# Mutating a helical minibinder against a bacterial mRNA interferase

The target was a bacterial mRNA interferase, an enzyme that cleaves messenger RNA. The site was a largely helical surface mixing hydrophobic and acidic side chains, bordered by a proline-containing loop. The binder was an 87-residue minibinder. All structures and binding effects described here were computed, and none was measured.

Target sequence: MKVRRGEIWWADLGEPMGSEPSLRRPVLIVQDNQYNRSRIATVIVLSITSNTKLADMPGNILLGREESGLPKDSVINVSQIATVDKSWLEEKVGSVSRILMEEVDYGLGLVLGLN

Starting binder sequence: MDEFLEFLDYMQKRAEGFKNPEYSELLSHAVERYREIYENALAEINDPELSAKNKEEKLKELRFFVRRGRSNLERFLNWLEEEEEEE

Computed backbone of the complex, before any changes:
């Protein structure tokens, strides 16, 4: 299975992630493509949530359904970083724009203190 | 006058109003990053080698970026203001 940075996937994580149920949830791939092309079995992702109040947290990005292909307006949560098994990724939704990934990069830098 | 650049100028002025220089620096840094992304995107759109289809697609992405940028910077400003009030 091949994944690329900037793709949105439905994932079945089996375990609760943050405050959300353990059911199927969307994630954004943020792992560099050199790692994605390697034999590493895992991928680094950000949670995407329909709780749009989380857009108030610095660095989080409001993601409209017209851009994401998801059924609801959502938030990319830059502080909910997870390493997941690539086999937990079930269905590719789509890819976000390069411009949106620049915003994600800024938000990650803010939350991780990498400026 | 470009309305988003005017908005960014306004946000920079608001950043200068914080008592805590760290909050001023945080918002100023965000404003400058959004300005850089916006100006680079405009330069791409104005490339004369760009096809009409690709130009339309990039303009759509830029409009989404502008809408998110207004919301994100206003929320960041509000968050920093609340933090300063509690100090």
């Amino acid at each position: 299975m091949k994944v690329r940075r900037g793709e949105i996937w439905w994932a079945d994580l089996g375990e609760p992630m943050g405050s959300e149920p353990s059911l199927r949830r969307p994630v954004l791939i943020v792992q560099d493509n050199q790692y994605n092309r390697s034999r590493i079995a895992t991928v680094i992702v950000l949670s995407i949530t329909s709780n749009t109040k989380l857009a108030d947290m610095p660095g989080n990005i409001l993601l409209g359904r017209e851009e994401s292909g998801l059924p609801k307006d959502s938030v990319i949560n830059v502080s909910q970083i997870a390493t997941v098994d690539k086999s937990w990724l079930e269905e590719k939704v789509g890819s976000v724009s390069r411009i949106l990934m620049e915003e994600v990069d800024y938000g990650l830098g803010l939350v991780l203190g990498l400026n | 006058m470009d309305e988003f650049l005017e908005f960014l100028d306004y946000m920079q002025k608001r950043a200068e109003g914080f008592k805590n220089p760290e909050y001023s620096e945080l918002l100023s840094h965000a404003v400058e990053r959004y300005r850089e992304i916006y100006e680079n995107a405009l330069a791409e759109i104005n490339d004369p080698e760009l096809s009409a289809k690709n130009k339309e697609e990039k303009l759509k992405e830029l409009r989404f970026f502008v809408r998110r940028g207004r919301s994100n910077l206003e929320r960041f400003l509000n968050w920093l203001e609340e933090e300063e009030e509690e100090e």

In the starting model, the binder's second helix placed H29, A30 and R33 against target Y106 and I37 against target I99 and E102. Binder R33 and E44 formed salt bridges with target E102 and R98, respectively. On the third helix, binder F65 covered target I99 and E103, and R68 paired with target E67 and E103. Farther along, binder R75, F76 and W79 met the target's A55–P58 stretch.

Each mutant was made from the running best and compared with it. All mutations are in the binder.

## Y34M+E44A+E61R+R75M

This mutant ranked far worse, so the starting design remained the running best. It could not be placed on the target with confidence. Binder E44 and R75 had formed salt bridges with target R98 and D56, which alanine and methionine cannot do. Binder Y34 had only grazed target E103, while E61 had rested on target S97. An arginine at 61 might be repelled by nearby target R98, but the four effects could not be separated.

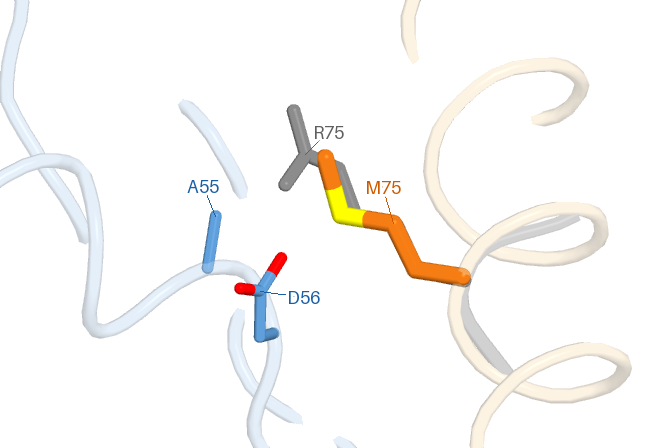
R75M near target A55 and D56, overlaid on the earlier design's pose, with the old side chain gray, the new one orange and target residues blue. Here and below, any dashes link polar atoms that lie close in one sampled model; the discussion ignores those that don't recur across predictions.

## K58L+E61D

K58L+E61D was a better predicted binder and became the running best. Binder K58 had made no lasting contact, whereas leucine packed against target I99. The shorter D61 kept the contact with target S97. Elsewhere, binder Y34 and N72 gained hydrogen bonds to target E103. Covering a hydrophobic isoleucine with leucine is a plausible source of the gain, although neither mutation was tried alone.

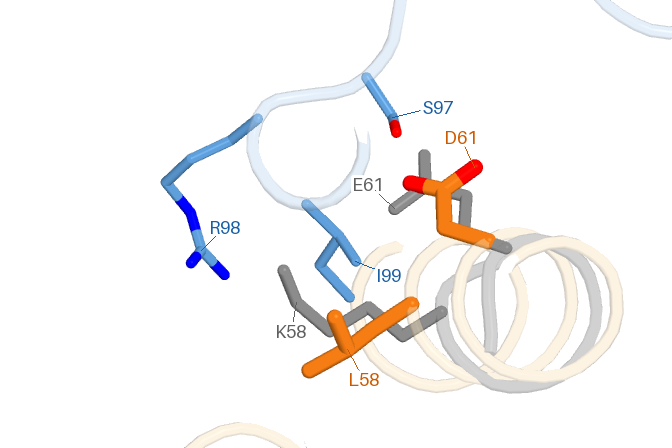
K58L and E61D beside target S97, R98 and I99.

## R75N+W79F

Predicted affinity was about the same with R75N+W79F, and the pair was not kept. Binder N75 still touched target D56 but lacked the arginine's salt bridge and its contact with target A55. Binder F79 lay on target P58 as the tryptophan had. Binder F76 picked up target L110, while Y34 lost target E103 and R67 lost its salt bridge to target E66. The bridge to D56 therefore looked dispensable.

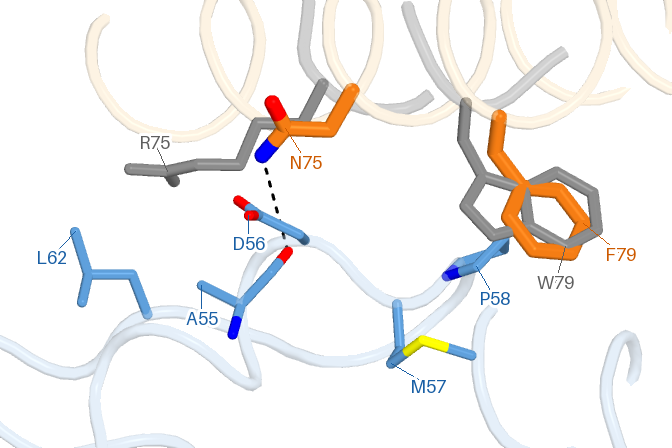
R75N and W79F with target A55, D56, M57, P58 and L62.

## R33E+E44V+F65R+R75E

These four mutations were predicted to diminish binding sharply and were dropped. No reliable pose emerged. R33E and R75E put acids where arginines had paired with target E102 and D56, probably turning attraction into repulsion. E44V removed the partner of target R98, and F65R replaced the ring covering target I99 with a charged group.

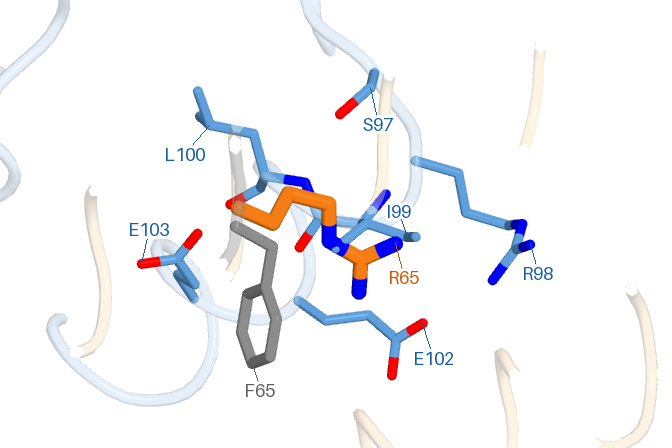
F65R, overlaid on the earlier design's pose, near target S97, R98, I99, L100, E102 and E103.

## A30K+R33L+L58D+F64W

This combination badly underperformed in silico and was set aside. Binder A30 had sat against target Y106 and hydrogen-bonded to it through the backbone, but lysine only brushed Y106 and G59 of the target. Binder L33 kept target Y106 while losing the salt bridge to E102, and D58 gave up target I99. Binder W64 preserved the packing on target E66 and E67. With binder H29 also losing its hydrogen bond to target Y106, the damage appeared to be spread over both helices.

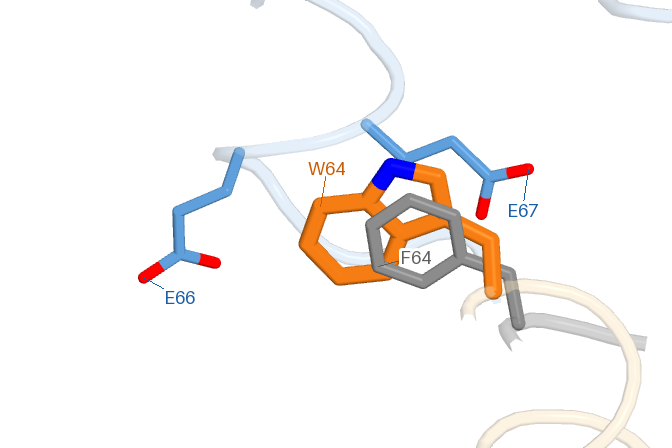
F64W beside target E66 and E67.

## K55R+W79F

K55R+W79F ranked about level with the running best, which stayed in place. Neither lysine nor arginine at binder position 55 engaged the target consistently. Binder F79 again took over the contact with target P58, suggesting that a single aromatic ring was enough to cover the proline.

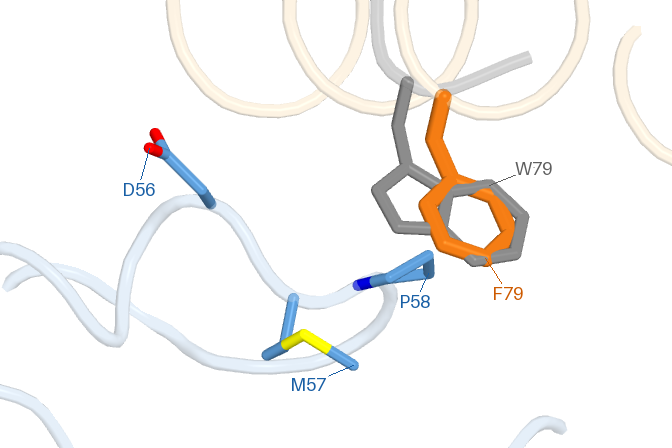
W79F with target D56, M57 and P58.

## E39L+N46E

Predicted binding hardly moved with E39L+N46E, and neither mutation was carried forward. Both positions lay on the binder's second helix and had no persistent target contact before or after. Binder F76 gained packing on target L110, without evident benefit.

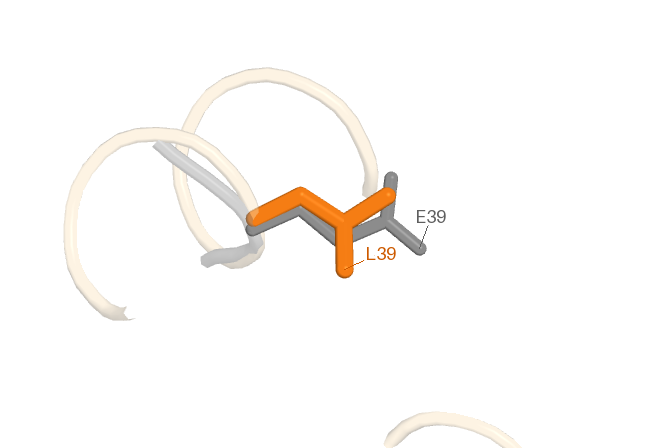
E39L, with no target residue close enough to be drawn.

## A30L+R33K+I37L+F64Y

This mutant was a much poorer predicted binder and was discarded. Binder L30 and K33 both still touched target Y106, but the backbone hydrogen bond at 30 and the salt bridge from 33 to target E102 disappeared. Binder L37 reached target I99 as well as E102, and Y64 stayed on target E66 and E67. Binder H29 lost its hold on target Y106 and N115. A bulkier residue at 30 may have pushed the helix away, and lysine evidently did not reproduce arginine's pairing in this setting.

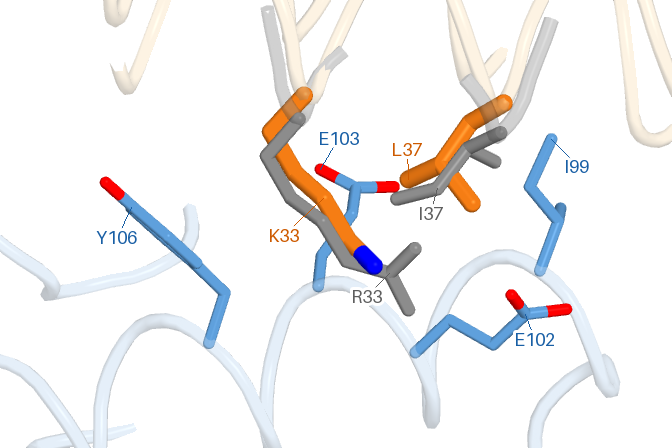
I37L and R33K among target I99, E102, E103 and Y106.

## F65H+R67K

F65H+R67K ranked essentially the same and was not adopted. Histidine retained binder F65's packing on target I99 and E103 and added a hydrogen bond to E103. Binder K67 lost the arginine's salt bridge to target E66. Hydrogen bonds from binder H29 to target Y106, and from binder Y34 and N72 to target E103, also went. Gains and losses may have cancelled, but a flat, polar ring seemed acceptable at 65.

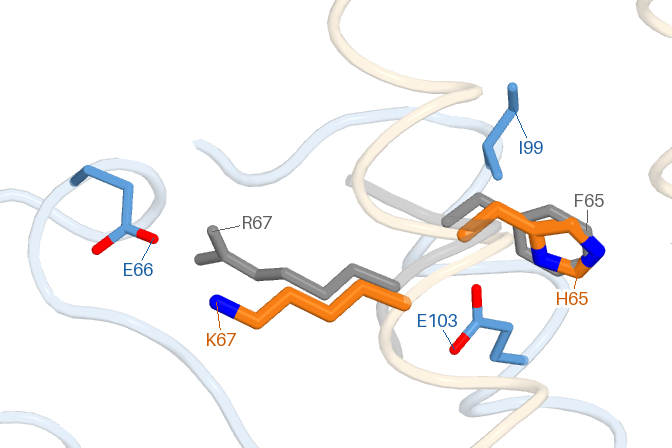
F65H and R67K with target E66, I99 and E103.

## L58W+F64K

Predicted affinity was much lower for L58W+F64K, leaving the running best unchanged. Binder W58 touched target R98 in addition to I99, while K64 kept target E67 but lost E66. Farther away, binder H29 and A30 lost their hydrogen bonds to target Y106, and Y34 lost its bond to target E103. The large indole may have shifted the binder, or lysine may have been a poor substitute for the ring despite its acidic neighbours.

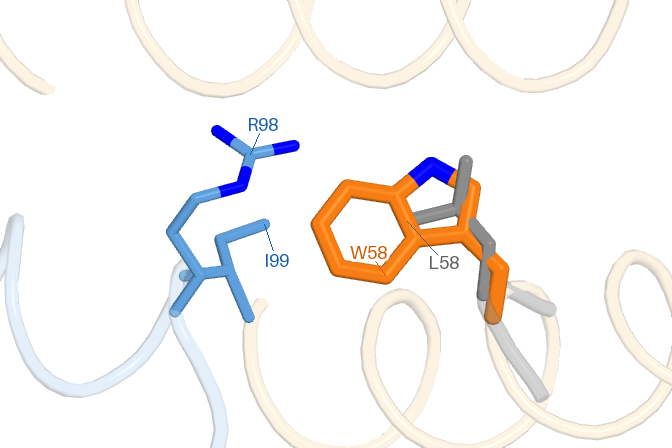
L58W beside target R98 and I99.

## E44S+F65L

E44S+F65L ranked worse and was not retained. Serine, short and uncharged, could not maintain binder E44's salt bridge with target R98. Binder L65 still packed on target I99 and E103, though perhaps less fully than a ring. Binder H29 and N72 lost their hydrogen bonds to target Y106 and E103, respectively. Either mutation could have been responsible.

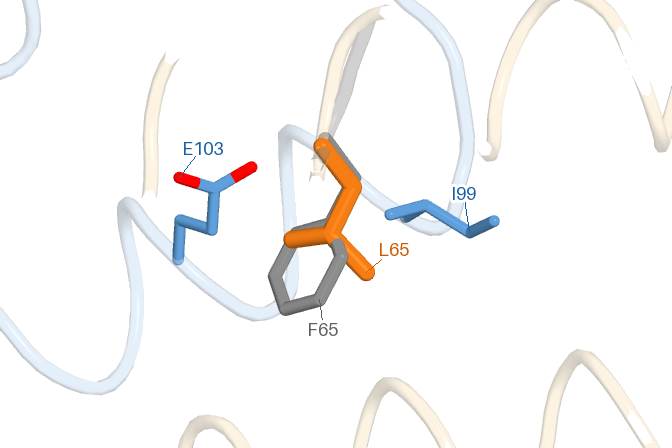
F65L against target I99 and E103.

## A30K+I37L+A41F+W79F

This set underperformed in silico by a wide margin and was abandoned. Its position on the target was too uncertain to read contacts from. W79F had been tolerated earlier, so suspicion fell on the second helix. There, lysine and phenylalanine replaced small alanines next to target Y106 and I99, and I37L reshaped the side chain resting on target E102. Crowding was a reasonable but unproven explanation.

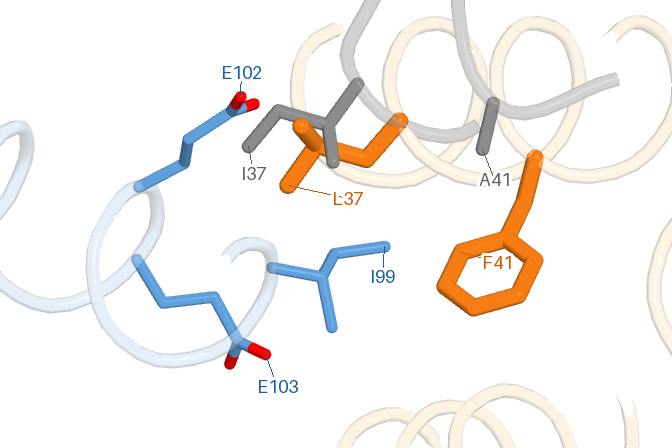
I37L and A41F near target I99, E102 and E103.

## F64W+N72R

F64W+N72R was a poorer predicted binder, and the running best stood. Binder W64 kept the contacts with target E66 and E67. Binder N72 had hydrogen-bonded to target E103, whereas arginine bonded to the backbone of target G59 and E103 and packed on G59 and I61. Meanwhile, binder R67 lost its salt bridge to target E66 and R75 lost packing on target D56. Accommodating the larger side chains may have cost more than the new contacts returned.

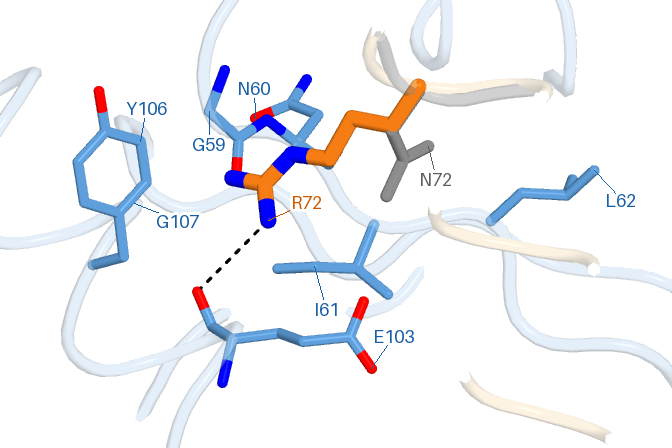
N72R among target G59, N60, I61, L62, E103, Y106 and G107.

## R33L+I37F+D61N+F65I

This mutant ranked far below the running best and went no further. The model gave no trustworthy binding arrangement. R33L removed the charge that paired with target E102, and D61N neutralized the residue on target S97. I37F added bulk beside target E102, while F65I took the ring off target I99 and E103. Disturbing both helices around the same patch probably spoiled the fit.

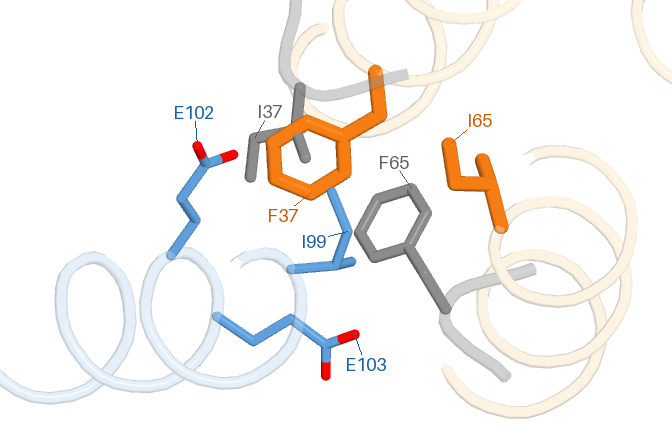
I37F and F65I near target I99, E102 and E103.

## F64R+F65L

Together, F64R and F65L were predicted to diminish binding, and neither was kept. Binder R64 touched target E67 but lost E66 and formed no salt bridge, while L65 remained on target I99 and E103. As in E44S+F65L, binder H29 and N72 lost their hydrogen bonds to the target, hinting that leucine at 65 altered the seating. Binder R67 also lost its bridge to target E66.

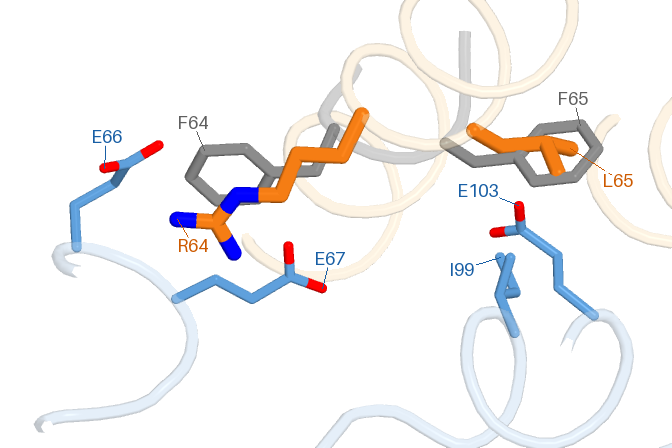
F64R and F65L with target E66, E67, I99 and E103.

## L26K+H29G+R75N+W79F

This mutant outperformed the running best in silico and replaced it. Binder K26 only grazed target Y106, much as leucine had, and lost a faint contact with L110. Binder G29 gave up the histidine's hydrogen bond to target Y106 and its packing on Y106 and N115. Binder N75 traded the salt bridge with target D56 for a hydrogen bond to the backbone of A55, while still touching D56. Binder F79 stayed on target P58 and F76 gained target L110, but Y34 and N72 lost their bonds to target E103.

Because R75N+W79F alone had been neutral, the gain presumably required L26K, H29G or both. The contacts did not clearly explain it.

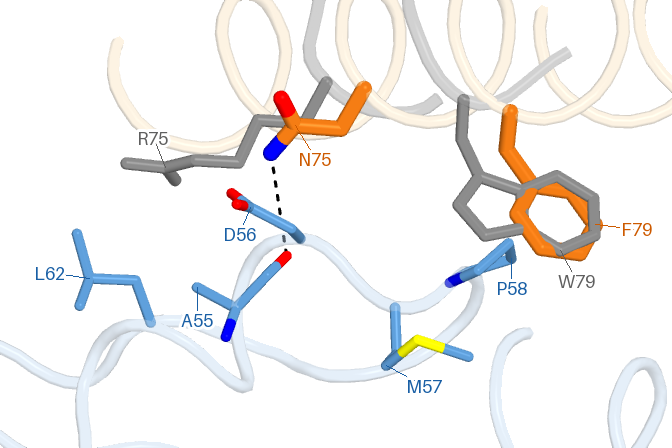
R75N and W79F beside target A55, D56, M57, P58 and L62.

## The resulting design

The best design overall carried L26K+H29G+K58L+E61D+R75N+W79F. It ranked far better than the start, and its interface was predicted with confidence.

Final binder sequence: MDEFLEFLDYMQKRAEGFKNPEYSEKLSGAVERYREIYENALAEINDPELSAKNKEELLKDLRFFVRRGRSNLENFLNFLEEEEEEE

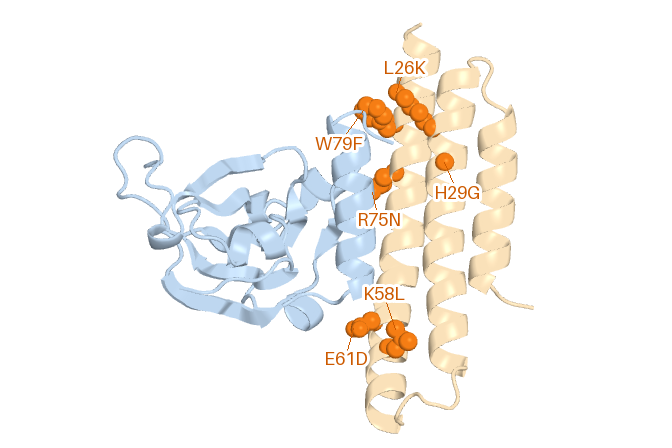
The final complex, with the target pale blue, the binder pale orange and side chains that differ from the start as orange spheres.

## What this target wants from a binder

The predictions favored a close fit along the target helix running from R98 to L110. That meant a small alanine at binder position 30 against target Y106, isoleucine at 37 on target E102, and leucine at 58 with a flat ring at 65 over target I99. Complementary charges surrounded this packing, with binder R33 paired to target E102, E44 to target R98, and R68 to target E67 and E103. Binder D61 rested on target S97, and F64 on target E66 and E67. At the target's P58, the models favored aromatic cover from binder 76 and 79, with phenylalanine sufficient and asparagine acceptable nearby at 75.

The predictions argued against enlarging binder position 30, replacing R33, E44, I37 or F64, putting aspartate or tryptophan at 58, or using an aliphatic side chain at 65. These warnings all came from combined mutations, so individual blame remained uncertain. Extra contacts did not guarantee higher predicted affinity, and the best design did without the hydrogen bonds from binder 29, 34 and 72 and the salt bridge from 75.